Researcher: A phenylalanine sits on a loop beside the helices of this site. The target is a PE domain-containing protein from Nocardioides, and the binder an 84-residue minibinder.

Target: MSGEVRVDPPSLRRLATELDDVITLLAAAQQSISDSDTQADAFSPSGQPLAYAFLGAIEYAGNDAYEQAAQVASIQRRLNRTADQWEEAEEASTVRVIR

Starting binder: SYEDMKFAAFKAFVELAEKRVKELIEGEIDEETLKELKAIKNMLVVIHPFEVLITDDERYDEGIKEVEKLIKEIEEYLEKAESS

Folding the sequences together gives this model.
Amino acid sequence: MSGEVRVDPPSLRRLATELDDVITLLAAAQQSISDSDTQADAFSPSGQPLAYAFLGAIEYAGNDAYEQAAQVASIQRRLNRTADQWEEAEEASTVRVIR
Amino acid sequence: SYEDMKFAAFKAFVELAEKRVKELIEGEIDEETLKELKAIKNMLVVIHPFEVLITDDERYDEGIKEVEKLIKEIEEYLEKAESS
């Protein structure tokens, strides 16, 4: 990248904190899938195709949510680590300037 | 492709949900009908946030709106049936 890139540790930490909310939402959604068993006694024979179509669609959604939660957690850890490293570099530079 | 199959599964679910809700609402009001409509609403409520949060594929937009519409239709129907 030929332009300037500004690293802002507080902004990185805010993003990591916002990712906590995303992880929480994904975990709640995964729990909803686990709690949403299609009950055979809720559906007549005419409703069974819909019940099976739901299971197919929600399996894709559950797999994506699981994978995204893992990726979000990994990104979150890297954001915090990067912020820590940047702050350490800034502190080292600030200390050297002290008379 | 994986993305095409994922969309096809969502589309099939929404189309079947729309058809089944219409069949139930136009049929006789009885306890079994109300029970099935509640189950369908629960399925729609469960899947909705996944499709809104995960997809950036505009092919889903119409189906997401239909899911929202069906939830409201079921809620209104159940409210009327329980008030009677």

Modeller: That is the target's Phe43. All structures here are modelled, so every effect on binding is a prediction, not a measurement. Edited residues belong to the binder and those they touch to the target. Each step is compared with the reference, the best design so far.

Researcher: Take leucine in place of Phe10, tryptophan in place of Phe13, glutamate in place of Ala17 and methionine in place of Ile40. Phe10 grazes Ala57, the others meet Leu50, Phe13 also covers Ala53 and Phe54, and Ile40 touches Phe43.

Modeller: Computed binding goes down sharply, and no reliable pose emerges. Added bulk and charge may disturb the hydrophobic patch around Leu50.

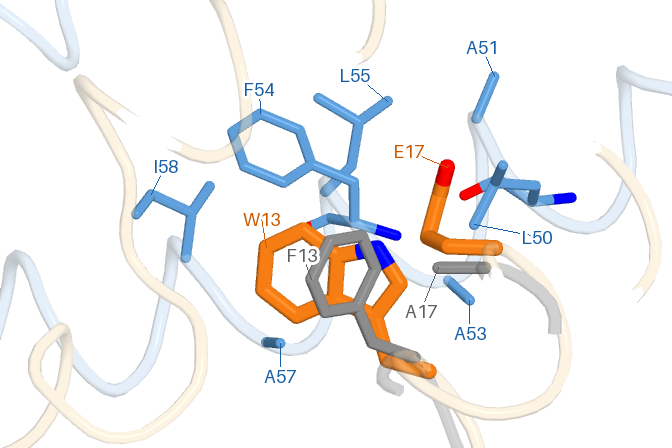
Tryptophan 13 and glutamate 17 overlaid on the reference pose near Leu50 and Phe54, with old side chains gray, new ones orange and target residues blue. Here and below, any dashes link polar atoms that lie close in one sampled model; the discussion ignores those that don't recur across predictions.

Researcher: What about glycine in place of Lys35 and phenylalanine in place of Met43? Lys35 touches Ala42 and forms a salt bridge with Asp41; Met43 lies against Phe43, Leu50 and Phe54.

Modeller: The modelled interaction holds steady. The new ring meets Ser36, Ala51 and both target phenylalanines, perhaps offsetting the lost salt bridge.

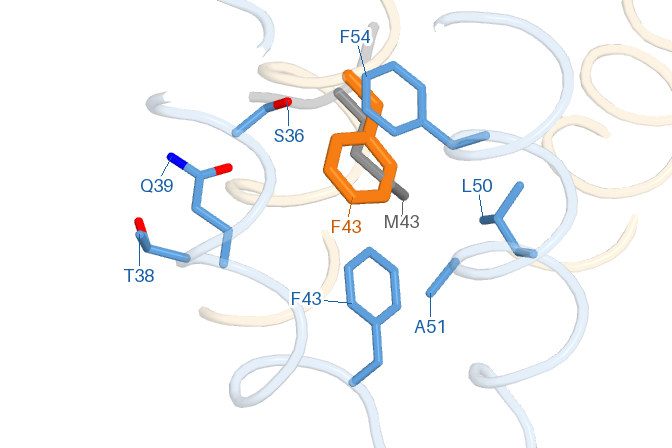
Phenylalanine in place of Met43, with target Phe43 and Phe54.

Researcher: Next come histidine in place of Phe13, valine in place of Ala17 and tyrosine in place of Glu36. The first two share Leu50; Glu36 rests on Phe43 and hydrogen-bonds to Ser44's backbone.

Modeller: The modelled interaction gets much weaker, with no dependable placement. Both the hydrophobic patch and the loop contact are altered, so either could be responsible.

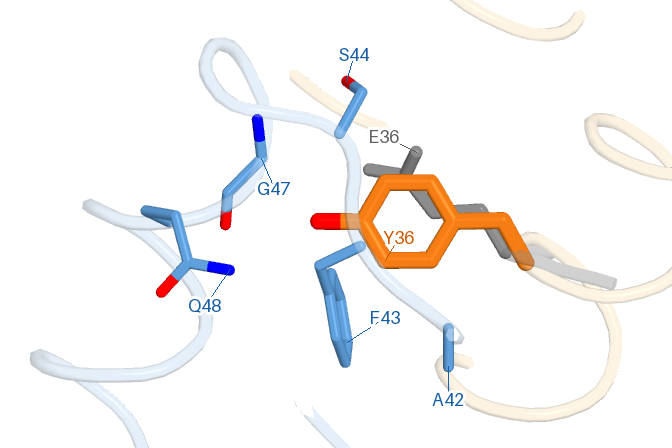
Tyrosine in place of Glu36, overlaid on the reference pose near Phe43 and Ser44.

Researcher: And serine in place of Ala9, with leucine in place of Phe50? Ala9 touches Ala57 and Tyr60; Phe50 spans Ala29, Ile33, Ile58, Ala61 and Ala65.

Modeller: Computed binding barely moves. Serine hydrogen-bonds to Ala57's backbone, and leucine keeps Ala29, Ile33 and Ala61, suggesting that a ring is optional there.

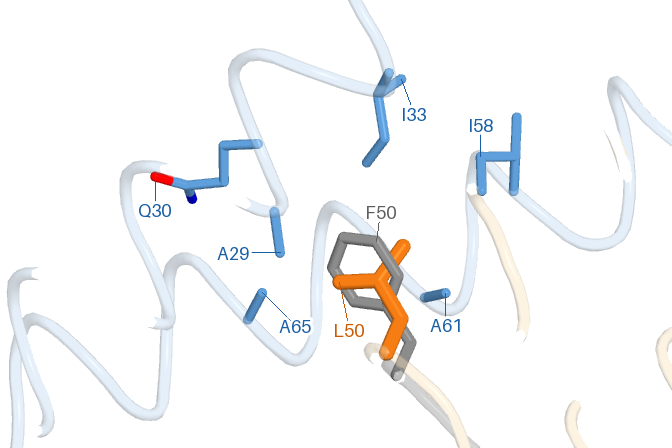
Leucine in place of Phe50, with target Ala29, Ile33 and Ala61.

Researcher: Consider asparagine in place of Lys6, alanine in place of Arg20, threonine in place of Glu36 and isoleucine in place of Ala39. Lys6 pairs with Asp64, Arg20 and Glu36 bond to Ser44, and Ala39 faces Phe43.

Modeller: Computed binding goes down steeply, leaving the pose uncertain. Shortening three polar side chains together plausibly puts their partners out of reach.

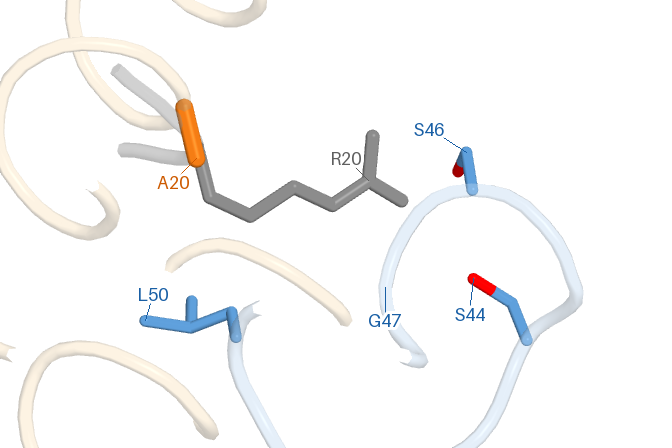
Alanine in place of Arg20, with target Ser44 and Leu50.

Researcher: How about tryptophan in place of Ala17, beside Leu50, and aspartate in place of Glu36, on the Phe43 loop?

Modeller: The modelled interaction gets far weaker, and the binder finds no convincing position. Tryptophan may crowd Leu50, while aspartate keeps the charge but may fall short of Ser44.

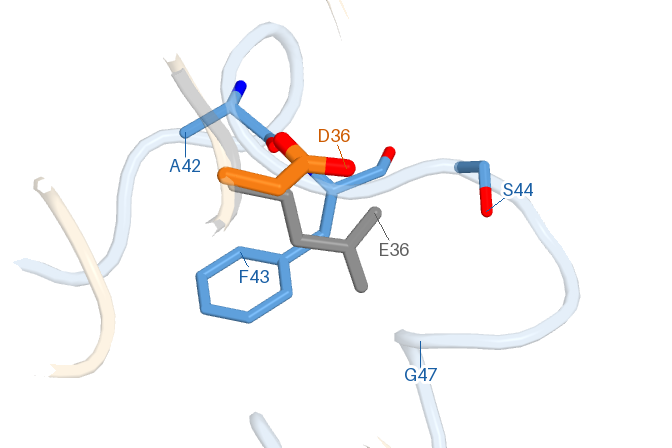
Aspartate in place of Glu36, overlaid on the reference pose near Phe43 and Ser44.

Researcher: Now leucine in place of Tyr2, aspartate in place of Lys35, glycine in place of Ala39 and leucine in place of Ile47. In order, the originals touch Tyr60 and Asp64; Asp41 and Ala42; Phe43; and Ala57 and Ile58.

Modeller: Computed binding goes down, without a trustworthy pose. Leucine cannot make tyrosine's hydrogen bond, aspartate could repel Asp41, and glycine may loosen the helix.

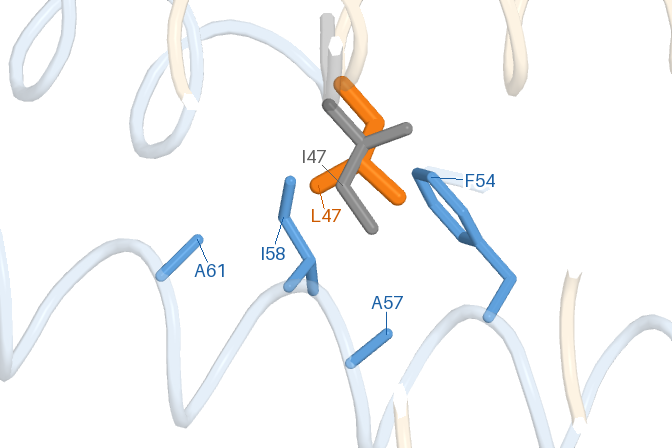
Leucine in place of Ile47, with target Ala57 and Ile58.

Researcher: Take lysine in place of Tyr2, leucine in place of Arg20, tyrosine in place of Met43 and glutamine in place of Phe50. Tyr2 and Arg20 bond to Asp64 and Ser44; Met43 touches Phe54, and Phe50 touches Ile33.

Modeller: The modelled interaction gets weaker, and its geometry is unresolved. A polar amide may suit the hydrophobic surface around Ile33 poorly, though any of these edits could contribute.

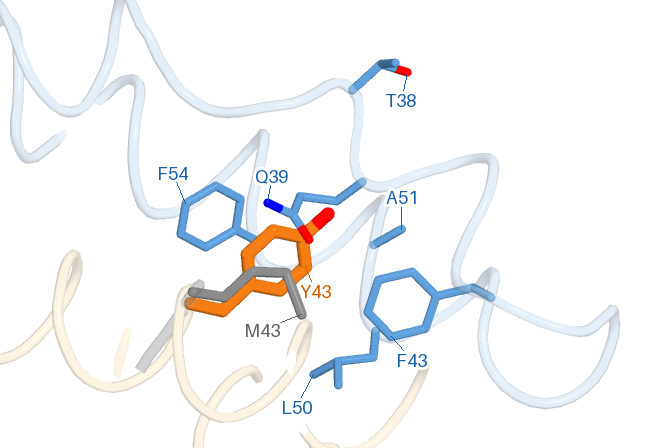
Tyrosine in place of Met43, with target Phe43, Leu50 and Phe54.

Researcher: What of glutamate in place of Met5, which brushes Tyr60, and isoleucine in place of Met43, which contacts Phe43, Leu50 and Phe54?

Modeller: Computed binding goes up, making this the reference. Glutamate hydrogen-bonds to Tyr60, isoleucine keeps both phenylalanines, and the binder's Glu36 adds a bond to Ser44. Either edit might account for the gain.

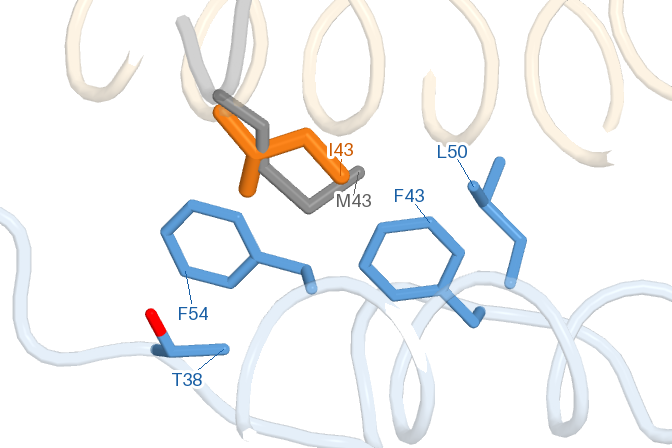
Isoleucine in place of Met43, with target Phe43 and Phe54.

Researcher: Suppose we put methionine in place of Glu5, that partner of Tyr60, and methionine in place of Ile54, which now only skims Asp64.

Modeller: The modelled interaction is essentially unchanged. The Tyr60 bond disappears and methionine 54 settles against Asp64, so either that bond matters little or the new packing compensates.

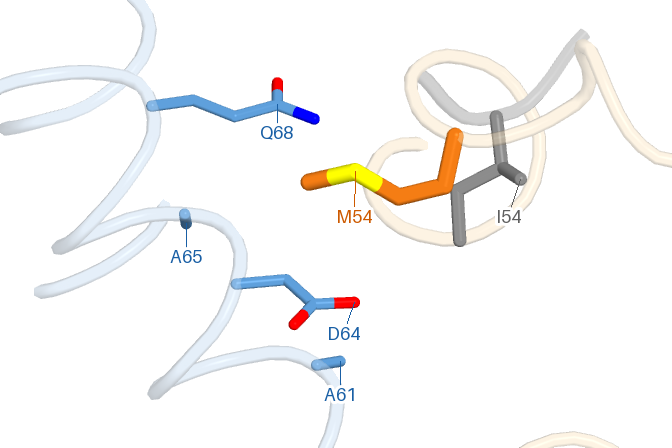
Methionine in place of Ile54, with target Asp64 and Gln68.

Researcher: Then leucine in place of Tyr2, phenylalanine in place of Leu16 and glutamate in place of Lys35? Those touch Tyr60, Leu50 and Ala42, respectively.

Modeller: Computed binding goes down a long way, with no settled pose. A ring might crowd Leu50, and an acid near Asp41 could again be unfavorable.

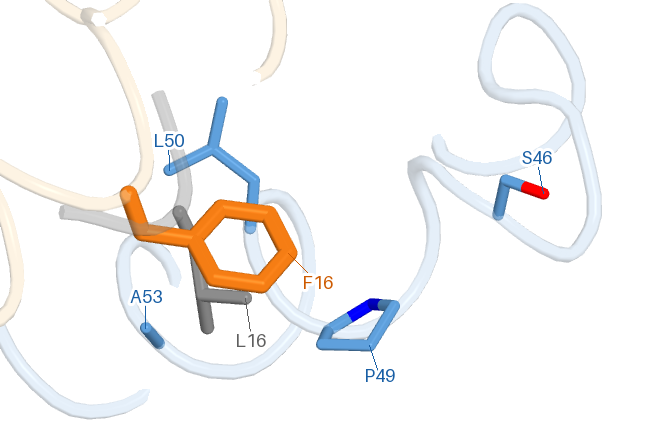
Phenylalanine in place of Leu16, with target Pro49 and Leu50.

Researcher: Next is valine in place of Ile43, against Phe43 and Phe54, plus valine in place of Leu53, which has no lasting contact.

Modeller: Computed binding stays about level. Valine 43 reaches both rings, so a smaller side chain seems sufficient, and valine 53 still has no steady partner.

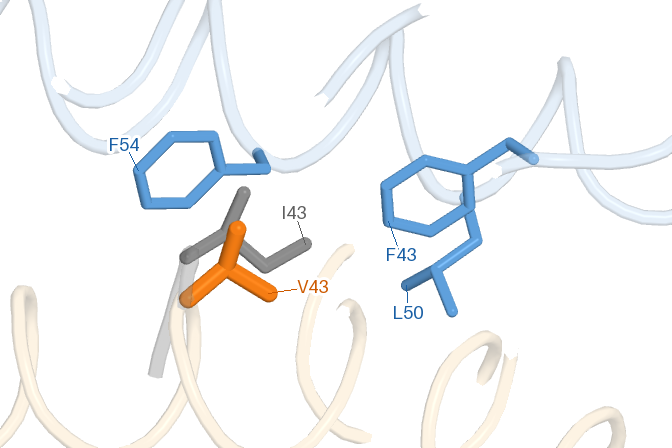
Valine in place of Ile43, with target Phe43 and Phe54.

Researcher: Consider tyrosine in place of Arg20, leucine in place of Val46, valine in place of Ile47 and valine in place of Phe50. Arg20 bonds to Ser44, Val46 touches Ile33, Ser36 and Phe54, and the last two share Ile58.

Modeller: There is no clear change in the modelled interaction. Tyrosine bonds to Gly47's backbone, leucine 46 and valine 50 meet Ile58, and valine 47 meets Phe54. These hydrophobic side chains apparently can redistribute the packing.

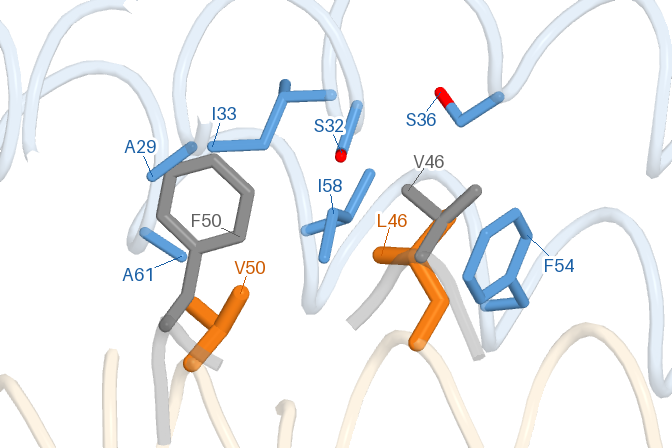
Valine in place of Phe50 and leucine in place of Val46, with target Ile33, Phe54 and Ile58.

Researcher: And aspartate in place of Glu5, tyrosine in place of Phe10, leucine in place of Ile40 and serine in place of Glu51? Glu5 bonds to Tyr60, Ile40 touches Phe43 and Leu50, and Phe10 and Glu51 graze Ala57 and Ala61.

Modeller: Computed binding remains much the same. Leucine preserves both hydrophobic contacts and the other positions are peripheral, which may explain why losing the Tyr60 bond passes unnoticed.

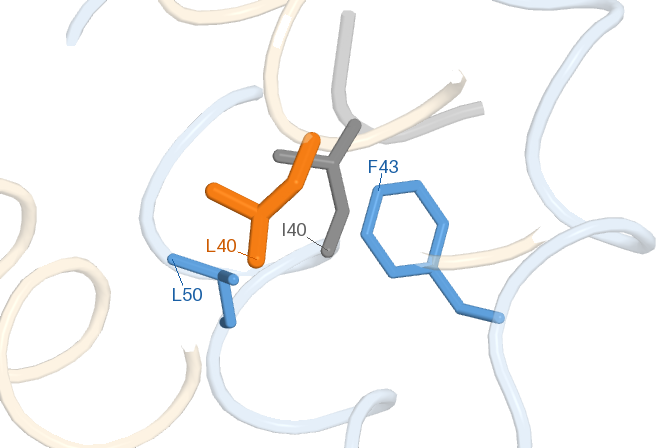
Leucine in place of Ile40, with target Phe43 and Leu50.

Researcher: Now arginine in place of Lys6, glutamine in place of Ile43 and valine in place of Phe50. Lys6 touches Tyr60 and pairs with Asp64, Ile43 meets both phenylalanines, and Phe50 stretches from Ala29 to Ala65.

Modeller: The modelled interaction gets much stronger, and this becomes the reference. Arginine and glutamine keep their predecessors' partners, while valine retains Ala29 and Ile33. The binder's Tyr2, Phe13 and Ala39 gain packing on Asp64, Ala57 and Gln39. The helices may seat better, but the contacts single out no edit.

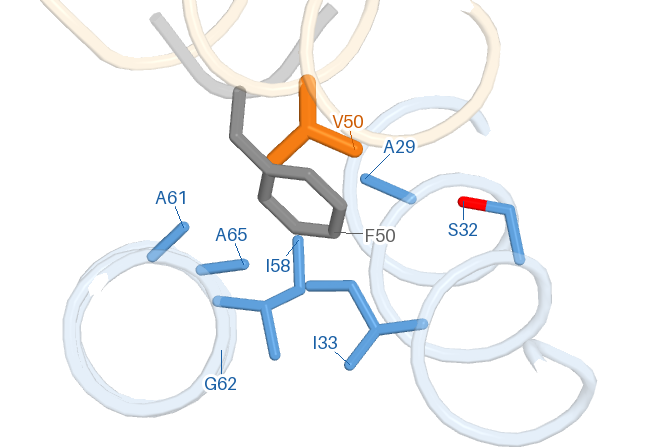
Valine in place of Phe50, with target Ala29 and Ile33.

Researcher: What about serine in place of Ala9, asparagine in place of Arg20, valine in place of Ile54 and alanine in place of Val67? Ala9 touches Tyr60; Arg20 bonds to Ser44; Ile54 now meets Ala61, Ala65 and Gln68; Val67 has no steady contact.

Modeller: Computed binding goes up, and all four edits carry forward. Serine bonds to Ala57's backbone, asparagine touches only Leu50, and valine lies against Asp64, Ala65 and Gln68. The binder's Arg6 and Val50 gain Ala61, hinting at a closer fit, although its Glu5 loses the Tyr60 bond.

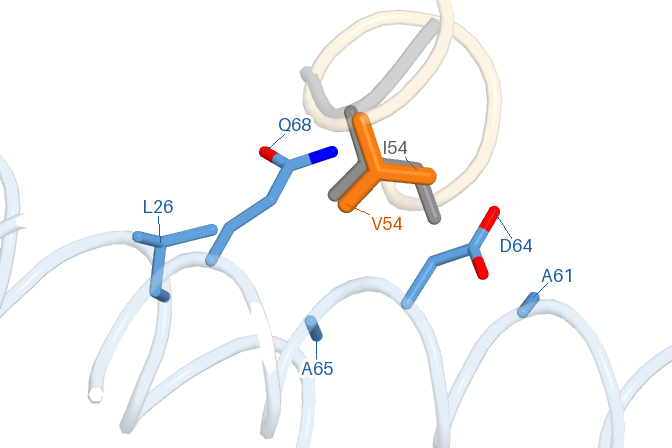
Valine in place of Ile54, with target Asp64, Ala65 and Gln68.

Researcher: Take leucine in place of Phe13, which covers Leu50, Ala53, Phe54 and Ala57, with glutamate in place of Ala17, beside Leu50.

Modeller: The modelled interaction gets dramatically weaker, and no pose is credible. Removing the ring and putting a charge nearby probably spoils the hydrophobic patch.

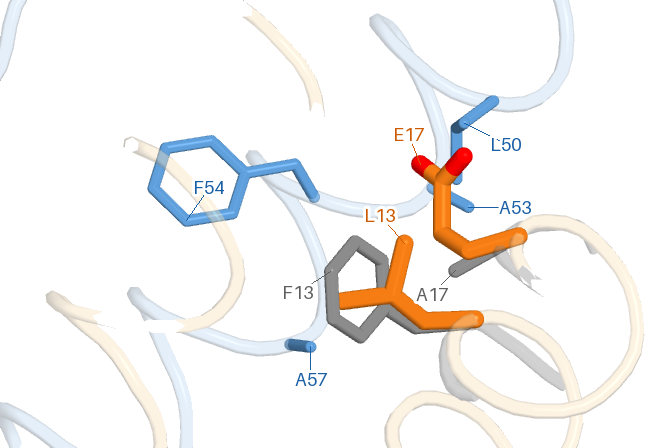
Leucine 13 and glutamate 17 overlaid on the reference pose near Leu50 and Phe54.

Researcher: And histidine in place of Arg6, with isoleucine in place of Phe13? Arg6 touches Tyr60 and Ala61 and pairs with Asp64; Phe13 covers that same patch.

Modeller: Computed binding goes down heavily. Histidine keeps only Tyr60, isoleucine misses Leu50, and the binder's Ser9 and Asn42 lose their hydrogen bonds. The missing salt bridge and ring are both plausible causes.

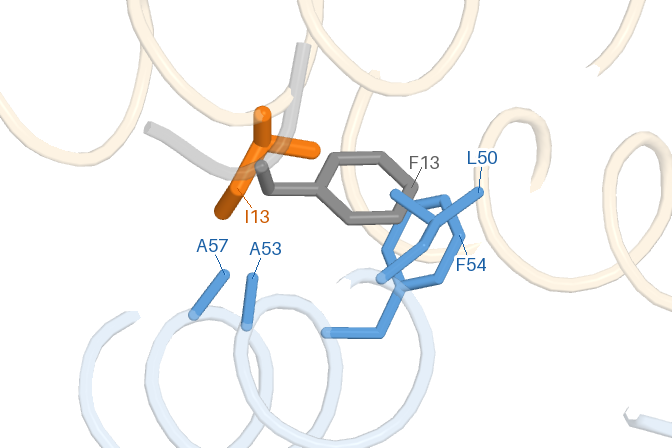
Isoleucine in place of Phe13, with target Leu50, Ala53, Phe54 and Ala57.

Researcher: How about tryptophan in place of Leu16, on Leu50, and isoleucine in place of Glu36, which touches Phe43 and bonds to Ser44?

Modeller: The modelled interaction gets far weaker, with the placement in doubt. Isoleucine's side chain cannot hydrogen-bond, and tryptophan may be too bulky.

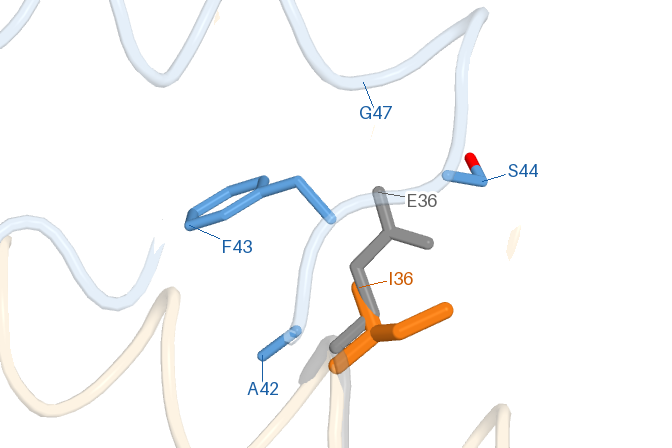
Isoleucine in place of Glu36, overlaid on the reference pose near Phe43 and Ser44.

Researcher: Which design comes out best overall?

Modeller: The current reference, with a confidently modelled interface and computed binding far above the start. It carries Glu5, Arg6, Ser9, Asn20, Gln43, Val50, Val54 and Ala67.

Final binder: SYEDERFASFKAFVELAEKNVKELIEGEIDEETLKELKAIKNQLVVIHPVEVLVTDDERYDEGIKEAEKLIKEIEEYLEKAESS

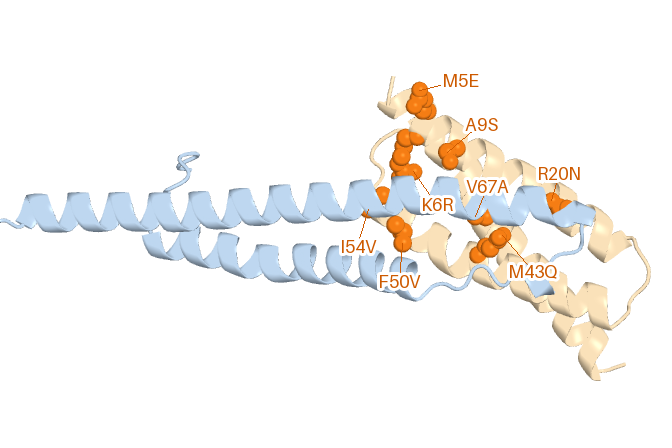
The final complex, with the target pale blue, the binder pale orange and side chains that differ from the start as orange spheres.

Researcher: So what does this target want?

Modeller: The predictions favor hydrophobic cover for the target's Leu50 and Phe54, centered on binder Phe13 and flanked by Leu16, a small Ala17 and an aliphatic residue at 40. They favor Glu36 against the target's Phe43 and Ser44, and Tyr2 with a long, positive side chain at 6 against its Tyr60 and Asp64. Modest hydrophobic residues suit binder positions 46, 47, 50 and 54, while 43 accepts varied chemistry.

They argue against replacing binder Tyr2, Phe13 or Glu36, enlarging 16 or 17, shortening 6 or putting an acid at 35. Those edits always come with others, so each warning remains an inference.